# Mutational analysis of a nanobody against a LytR/AlgR family response regulator

## Starting design

The starting design is a 115-residue nanobody (VHH) that sits against a partly helical surface of a DNA-binding LytR/AlgR family response regulator from Saprospirales. All structures and binding effects are computed rather than measured, and may be mistaken.

Target sequence: MNPINCLIVDDEELARRLVGSYCDRLSDLRVVGEANNPVAAMDILREHEIDLLFLDIQMPEMTGLDFLRTLRRPPAVILTTAYSDYALEGFELDVVDYLVKPFSFERFVRAVGKAREYRFSDVARSGAPPPQSDAPPYQLVRSDRKTYRIPHADILYIESMREYVAYHTPTGRTLALGSLKQLEEELPANFLRVHKSYIVAKDKVEVLEGNMLHIGGAKIPIGGSYREHVKQELFS

Starting binder sequence: EVQLVESGGGLVQAGESLRLSCAASGSTSSIFMMGWYRQPPGKQREGVAAIASDGSTSYAESVKGRFAISKANAKNTVYLQMNSLRPEDTAVYYCKVLTTYGSYWGQGTQVTVSS

Co-folded model of the target and the binder:
Amino acid sequence: MNPINCLIVDDEELARRLVGSYCDRLSDLRVVGEANNPVAAMDILREHEIDLLFLDIQMPEMTGLDFLRTLRRPPAVILTTAYSDYALEGFELDVVDYLVKPFSFERFVRAVGKAREYRFSDVARSGAPPPQSDAPPYQLVRSDRKTYRIPHADILYIESMREYVAYHTPTGRTLALGSLKQLEEELPANFLRVHKSYIVAKDKVEVLEGNMLHIGGAKIPIGGSYREHVKQELFS
Amino acid sequence: EVQLVESGGGLVQAGESLRLSCAASGSTSSIFMMGWYRQPPGKQREGVAAIASDGSTSYAESVKGRFAISKANAKNTVYLQMNSLRPEDTAVYYCKVLTTYGSYWGQGTQVTVSS
Repeated sequence: MNPINCLIVDDEELARRLVGSYCDRLSDLRVVGEANNPVAAMDILREHEIDLLFLDIQMPEMTGLDFLRTLRRPPAVILTTAYSDYALEGFELDVVDYLVKPFSFERFVRAVGKAREYRFSDVARSGAPPPQSDAPPYQLVRSDRKTYRIPHADILYIESMREYVAYHTPTGRTLALGSLKQLEEELPANFLRVHKSYIVAKDKVEVLEGNMLHIGGAKIPIGGSYREHVKQELFS
Repeated sequence: EVQLVESGGGLVQAGESLRLSCAASGSTSSIFMMGWYRQPPGKQREGVAAIASDGSTSYAESVKGRFAISKANAKNTVYLQMNSLRPEDTAVYYCKVLTTYGSYWGQGTQVTVSS
């Protein structure tokens, strides 16, 4: 794995040294530059790909918050500050964490851990959806020595019947050996487990009546342990 | 993939209190900050309060001393206690969370403070 390129921006030399020394103790962090003011920081951001920015709030002339607001595509940001009352401003600017001075190495490690998770979980960070899966838009189902292609769009719900599952479509049902547990792992996100015995297509649910979902002409029960999650996914 | 449900809004008289709740569901282990915005009638949306995972809180100047943000980690729920409400606090209040996958917003809950 490539190192995480870090920039340290703080007008106080001792603060930069502390952060630098903490970065040196973590083998996956590389301090690419340090700046004592926003203008110098912008030069470094222009010249290098920075993954993680340690940014002091309190700087002469321009605060770290004002500086951050000028960036079109900021890296992951950890704010540093002498004051605990900047959480709202950091929240408004989608920062990863903020560190109230003086902070321990343990606290630093936790903040960097959040930045690693933020950085590596990925491209969908600012609400962009993940890329669509390469998985085909159908389920391959082996039944009676035949292989069926059942489009996901045709599946209303899937019912567990001991060692078989039944794929219910408007034209009928197809039984195959399998389990709902395995199918949960294979099916696209528009399918929801609602009961130990049922998976439903979320876009096919018509009505909730008591603890029953109406799908086509069928009434599918919601299991007790599934009830809160199902209400969140379908009727929130 | 986080879903947010706000509750607790309504109509109250000036000087009274309300408590807003925001319950998060879905991929909630990725949440590291939670907070509230509001949009007064005819004005831009503005931040109200935020709470970080370590419990640090901060508030807009206009609500300091009157509002208190808190959270229940076991329930993935953030609260906004609004005391000494004023007519200028009238707004739609929105919950927002920051996650490793992006930010997510609630649908909003109306708070109306009459004089």

Numbering is sequential along each chain, not by an antibody scheme. The binder's Met33, Tyr37, Ala50, Lys96 and Leu98 surround target Phe91, and Lys96 forms a salt bridge with target Asp94. On one side, binder Ser58 hydrogen-bonds to the backbone of target Asp85 and Leu88. On the other, binder Phe32 rests on target Val96 and Lys114, and binder Thr100 on target Glu117. This design is the initial baseline, the best so far, from which mutants are made and against which they are judged.

## S103G

The prediction for S103G is that binding deteriorates. Binder Ser103, in CDR3, only grazes target Asp94, yet the glycine mutant cannot be placed reliably. So faint a contact does not explain the loss, and the baseline stands.

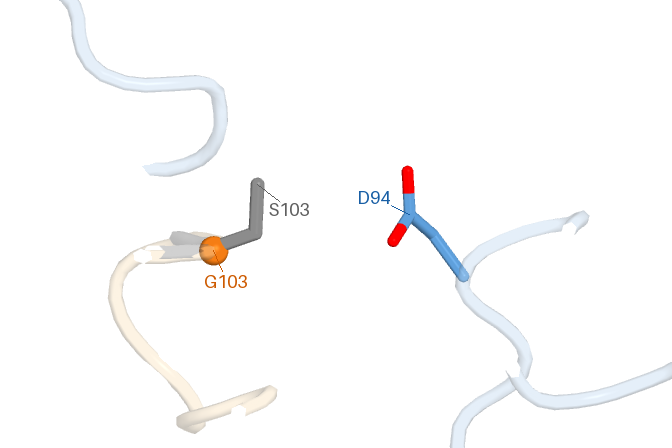
S103G near target Asp94, overlaid on the baseline pose, with the old side chain gray, the new residue orange and the target blue. Only one of the repeated predictions is pictured each time, with dashes for its possible hydrogen bonds; a bond that most other predictions lack is treated as absent in the text.

## D54N+T57P+S58H+S103G

With D54N+T57P+S58H+S103G in place, predicted engagement of the target is worse than the baseline's. In CDR2, binder Asp54 has no stable partner, Thr57 skims target Ser84 and Asp85, and Ser58 hydrogen-bonds to the target backbone. The mutant has no dependable pose and is dropped. S103G is already unfavorable alone, so the CDR2 mutations cannot be judged.

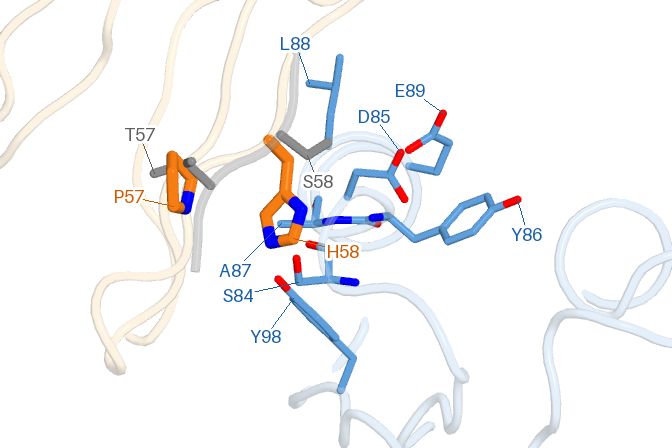
S58H and T57P overlaid on the baseline pose, beside target Ser84 through Glu89.

## D54N+S56T

Modelled binding after D54N+S56T is worse than that of the baseline. Both CDR2 positions are peripheral, with binder Ser56 just reaching target Ser84 and Ala87. The mutations remove a charge and add a branched side chain, but the resulting pose is too uncertain to implicate either. Neither is kept.

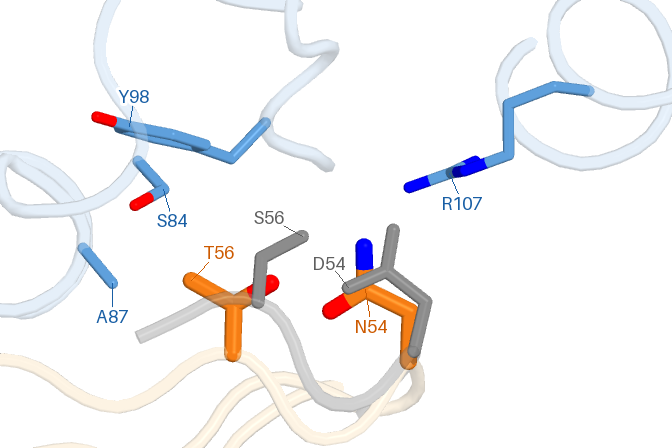
S56T and D54N with target Ser84, Ala87, Tyr98 and Arg107.

## M34K+G35M

The computed verdict on M34K+G35M is detrimental. Both CDR1 residues lie at the fringe of target Phe91, and the mutant finds no convincing placement. Binder Met34 occupies a position that usually faces the nanobody core, so a charge there, with added bulk next door, may disturb the fold. The baseline is retained.

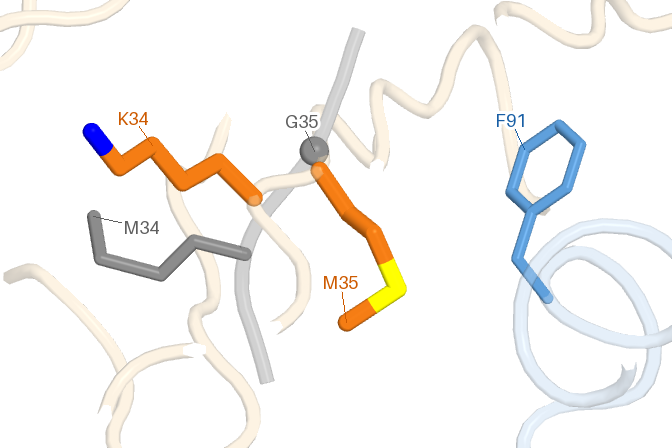
G35M and M34K beside target Phe91.

## S58I

S58I emerges as a predicted gain for binding. In CDR2, serine's hydrogen bonds to the backbone of target Asp85 and Leu88 give way to isoleucine packing against target Ala87 and Leu88. These nonpolar side chains plausibly suit a hydrophobic partner.

The pose also shifts. Binder Tyr37 gains a hydrogen bond to the backbone of target Leu88, and target Glu92 exchanges a hydrogen bond with binder Gly47 for a salt bridge with binder Arg45. Binder Phe32 moves from target Val96 to Glu117, while binder Met33 leaves target Ala87. The benefit may partly reflect this rearrangement. The mutant becomes the baseline.

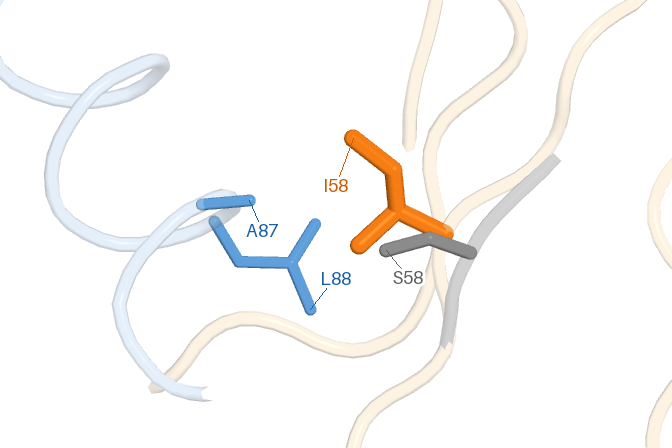
S58I against target Ala87 and Leu88, with the previous binder overlaid on the new pose.

## S103G in the S58I background

Put simply, S103G is now expected to make the binder hold the target more tightly. Binder Ser103 gives up a hydrogen bond to target Asp94, and glycine only brushes target Asp94, Ser126 and Gly127. Binder Gln44 gains packing with target Gln132, while binder Phe32 loses target Lys114. The same mutation was unfavorable in the starting design, which suggests that its effect depends on the pose. It is carried forward.

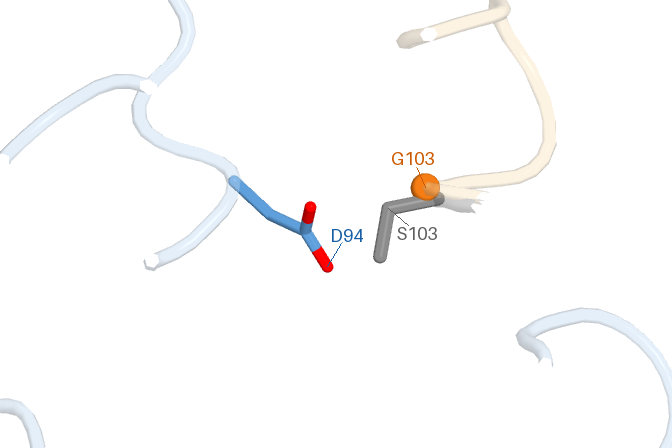
S103G near target Asp94, with the previous binder overlaid on the new pose.

## I58F+Y101Q

For I58F+Y101Q, the finding is that predicted binding improves. Binder Phe58 covers target Ala87 and Leu88 as isoleucine did, preserving the hydrophobic match. In CDR3, Tyr101 leaned on target Arg119, whereas glutamine has no lasting contact. Binder Phe32 regains target Lys114. Neither mutation can be credited alone, and both enter the baseline.

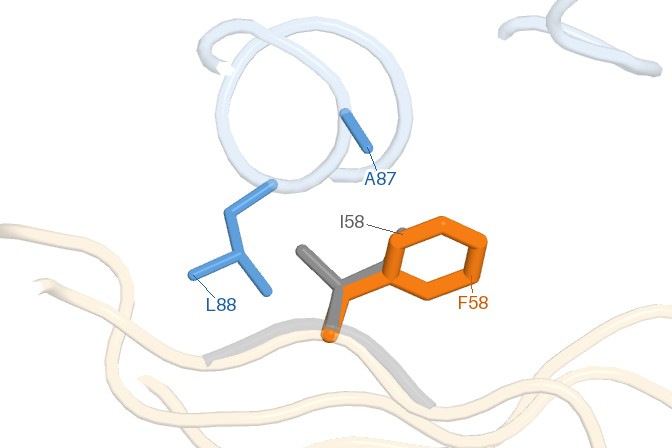
I58F against target Ala87 and Leu88, with the previous binder overlaid on the new pose.

## F58N

With F58N in place, the target is predicted to be engaged far less well than by the baseline. A small polar amide replaces the ring covering target Ala87 and Leu88, and no reliable pose remains. The shifted interface appears to depend on nonpolar packing here, so phenylalanine stays.

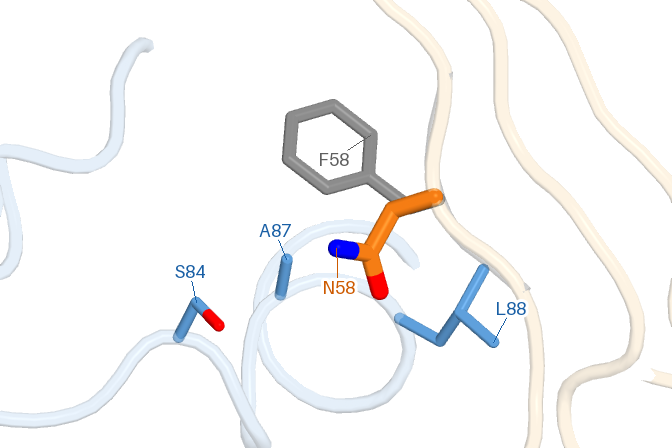
F58N overlaid on the baseline pose, near target Ser84, Ala87 and Leu88.

## M33F+A52L+D54E+F58I

Computed binding after M33F+A52L+D54E+F58I is better than that of the baseline. Binder Phe33 keeps methionine's contact with target Phe91, and binder Leu52 reaches that ring where alanine had no consistent contact. Binder Ile58 touches it too, while still covering target Ala87 and Leu88. Binder Glu54 merely grazes target Lys114.

Binder Tyr37, Ala50 and Lys96 cease packing against target Phe91, so the ring has a remodelled hydrophobic pocket. A closer fit is a plausible explanation, although no mutation is isolated. All four are carried forward.

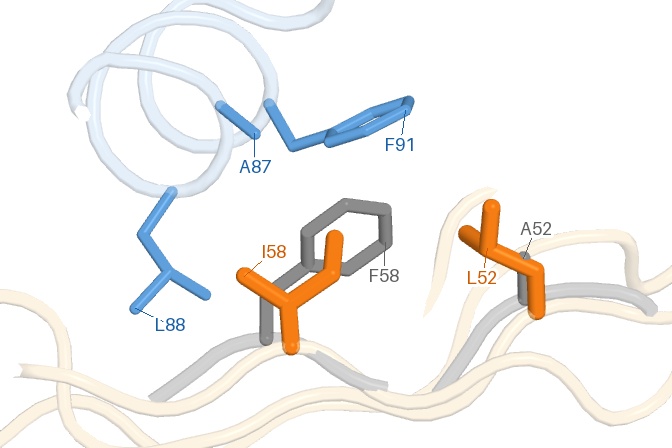
F58I and A52L with target Ala87, Leu88 and Phe91.

## F33I+A50E+K96F+Q101V

F33I+A50E+K96F+Q101V is predicted to be strongly detrimental. Phenylalanine cannot reproduce binder Lys96's salt bridge to target Asp94 or its hydrogen bonds to the backbone of target Phe91 and Glu92. The binder also loses the ring at position 33 and acquires a charge at position 50, near target Leu88. Binder Gln101 had only skimmed target Val123 and Ala124. With no trustworthy pose, the causes cannot be separated, and the set is discarded.

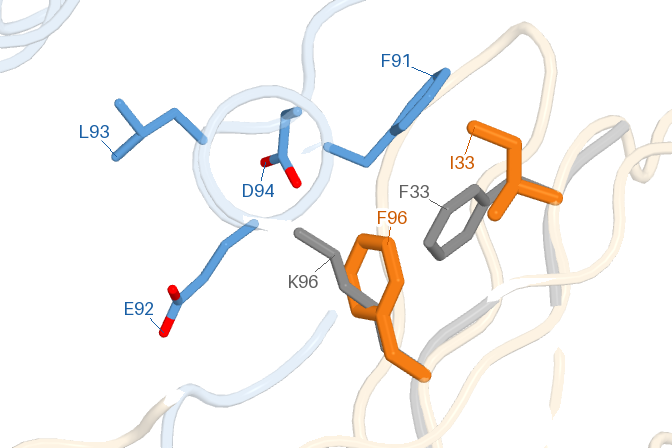
K96F and F33I overlaid on the baseline pose, beside target Phe91 through Asp94.

## F33L

F33L amounts to a large loss for modelled binding. Leucine at this CDR1 position still meets target Phe91, so contact alone does not account for the drop. Phenylalanine's broad, flat ring probably fits the target's ring better than a shorter, branched side chain does. Binder Phe33 is retained.

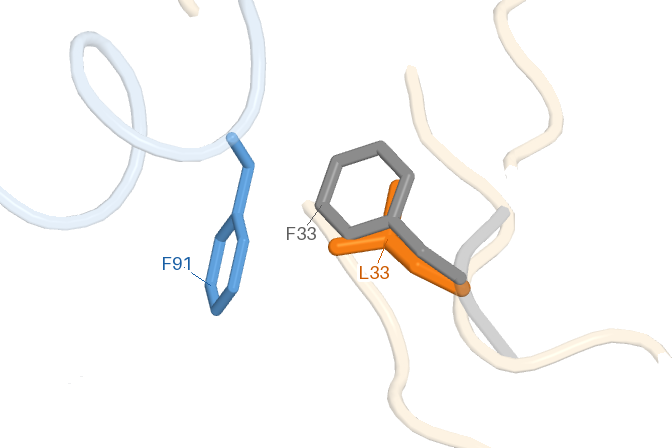
F33L beside target Phe91, with the previous binder overlaid on the new pose.

## T100L

In short, T100L is expected to leave the binder holding about as tightly as before. Leucine keeps this CDR3 position's contact with target Glu117 and adds packing with target Tyr118 and a backbone-to-backbone hydrogen bond with target Arg119. Binder Lys96 also settles against target Glu92. The extra contacts bring no clear advantage, and the baseline stands.

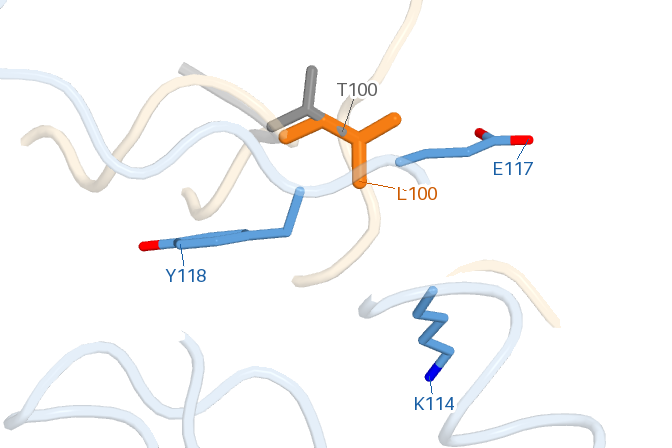
T100L with target Lys114, Glu117 and Tyr118, the previous binder overlaid on the new pose.

## Y104F

The result for Y104F is that predicted binding holds steady. Binder Tyr104, in CDR3, rests on target Ser126, whereas phenylalanine lightly touches target Arg125 and Gly127. Elsewhere, binder Glu54 gains a salt bridge with target Arg107. The hydroxyl appears dispensable, but the mutation is not adopted.

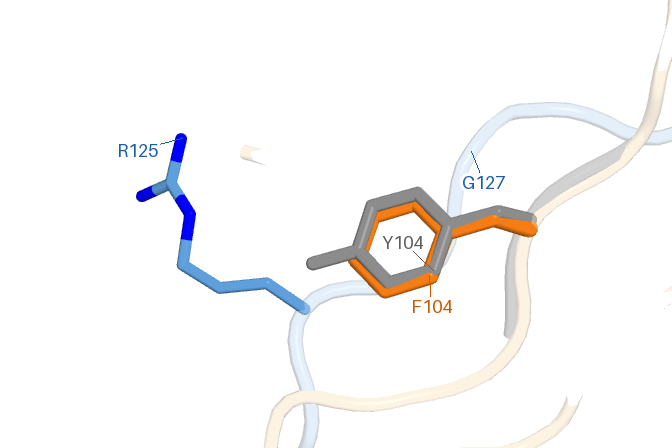
Y104F near target Arg125 and Gly127, with the previous binder overlaid on the new pose.

## G103W

With G103W in place, modelled engagement falls below that of the baseline. Tryptophan presses against target Asp94 and Tyr118, where glycine made only glancing contacts. Binder Leu98 switches from target Asp94 to Tyr118, and binder Glu54 pairs with target Arg107. A bulky ring may crowd the charged aspartate, outweighing the added contacts. Glycine stays.

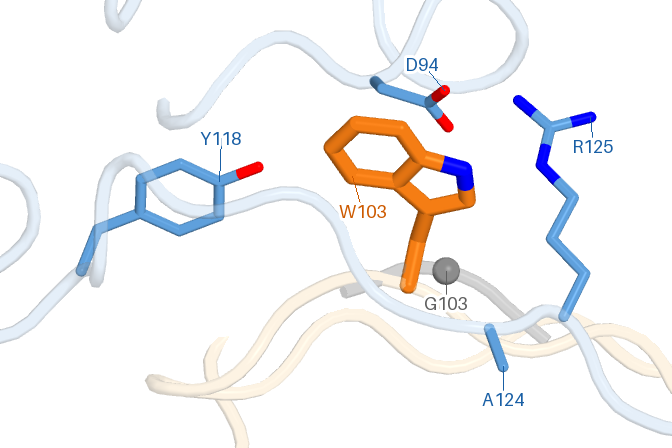
G103W with target Asp94, Tyr118, Ala124 and Arg125.

## T100N

Predicted binding after T100N is on par with that of the baseline. Asparagine maintains packing with target Glu117 and adds a main-chain hydrogen bond with target Arg119. Threonine, leucine and asparagine fare similarly, suggesting that binder position 100 is tolerant. The baseline is unchanged.

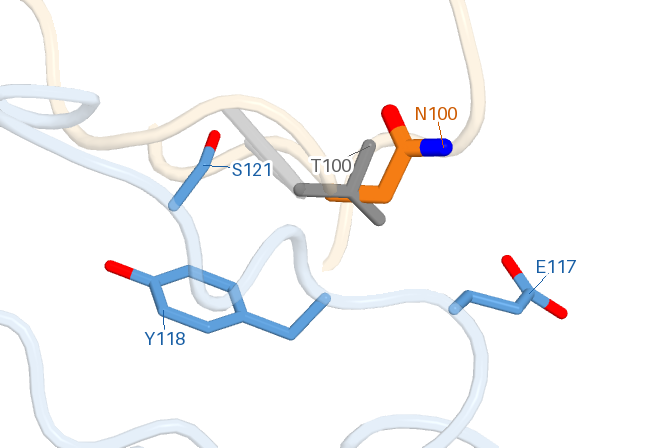
T100N with target Glu117, Tyr118 and Ser121.

## G102S

The computed effect of G102S is detrimental. Binder Gly102 brushes target Tyr118 and Arg125, and serine retains only the latter contact, while binder Gln101 gains packing with target Arg119. These small changes do not explain the loss, though CDR3 may need a backbone shape that glycine adopts more readily. The mutation is dropped.

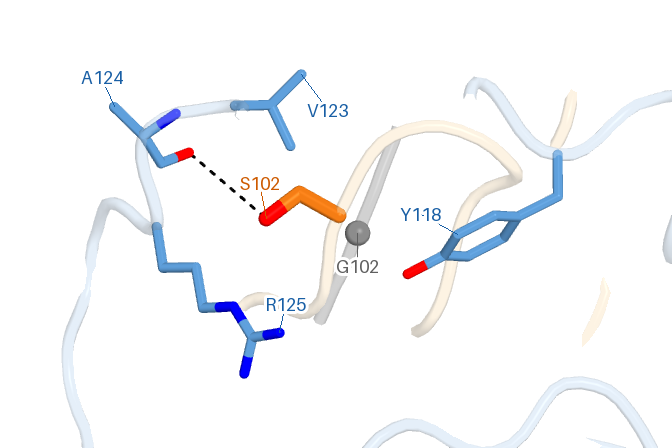
G102S with target Tyr118, Val123, Ala124 and Arg125.

## F32Y

F32Y reads as neutral for predicted binding. Tyrosine at this CDR1 position stays against target Val96 and adds a hydrogen bond to the backbone of target Val95, but loses phenylalanine's packing with target Lys114. The changes may offset each other, and binder Phe32 is kept.

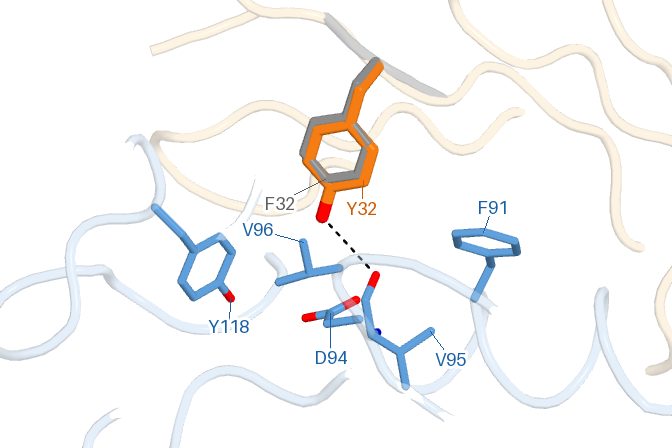
F32Y near target Phe91, Val95 and Val96, with the previous binder overlaid on the new pose.

## Final design

The best design carries M33F+A52L+D54E+S58I+Y101Q+S103G. Its predicted binding is far better than that of the starting design, and its interface is modelled with confidence.

Final binder sequence: EVQLVESGGGLVQAGESLRLSCAASGSTSSIFFMGWYRQPPGKQREGVAAILSEGSTIYAESVKGRFAISKANAKNTVYLQMNSLRPEDTAVYYCKVLTTQGGYWGQGTQVTVSS

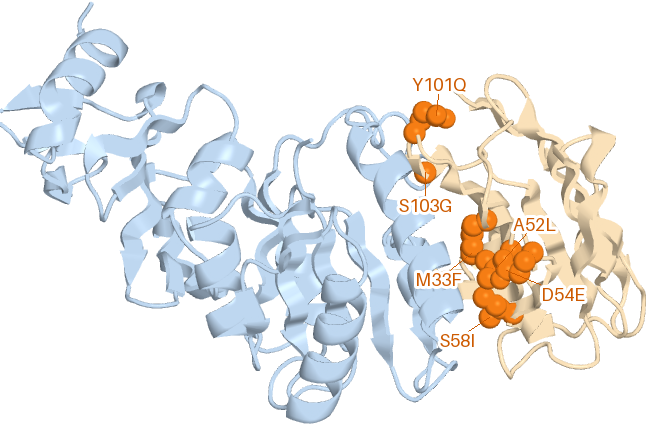
The final complex, with the target pale blue, the binder pale orange and side chains that differ from the start as orange spheres.

## What the target wants from a binder

The predictions favor a hydrophobic pocket around target Phe91 that extends over Ala87 and Leu88. The binder supplies it through Phe33, Leu52, Ile58 and Leu98. Single mutations support an aromatic ring at position 33 and a sizeable nonpolar side chain at 58, whereas Leu52 is supported only as part of a group.

Polar contacts border this pocket in the favored model. Binder Lys96 and Arg45 pair with target Asp94 and Glu92, respectively, and binder Tyr37 and Lys96 hydrogen-bond to the target backbone, although none is tested alone. In this pose, glycine is preferred at binder positions 102 and 103, while position 100 accepts varied side chains and positions 32 and 104 accept phenylalanine or tyrosine.

The predictions disfavor leucine at binder position 33, asparagine at 58, serine at 102 and tryptophan at 103. With less certainty, since these changes come in groups, they also argue against charges at 34 or 50 and against replacing Lys96.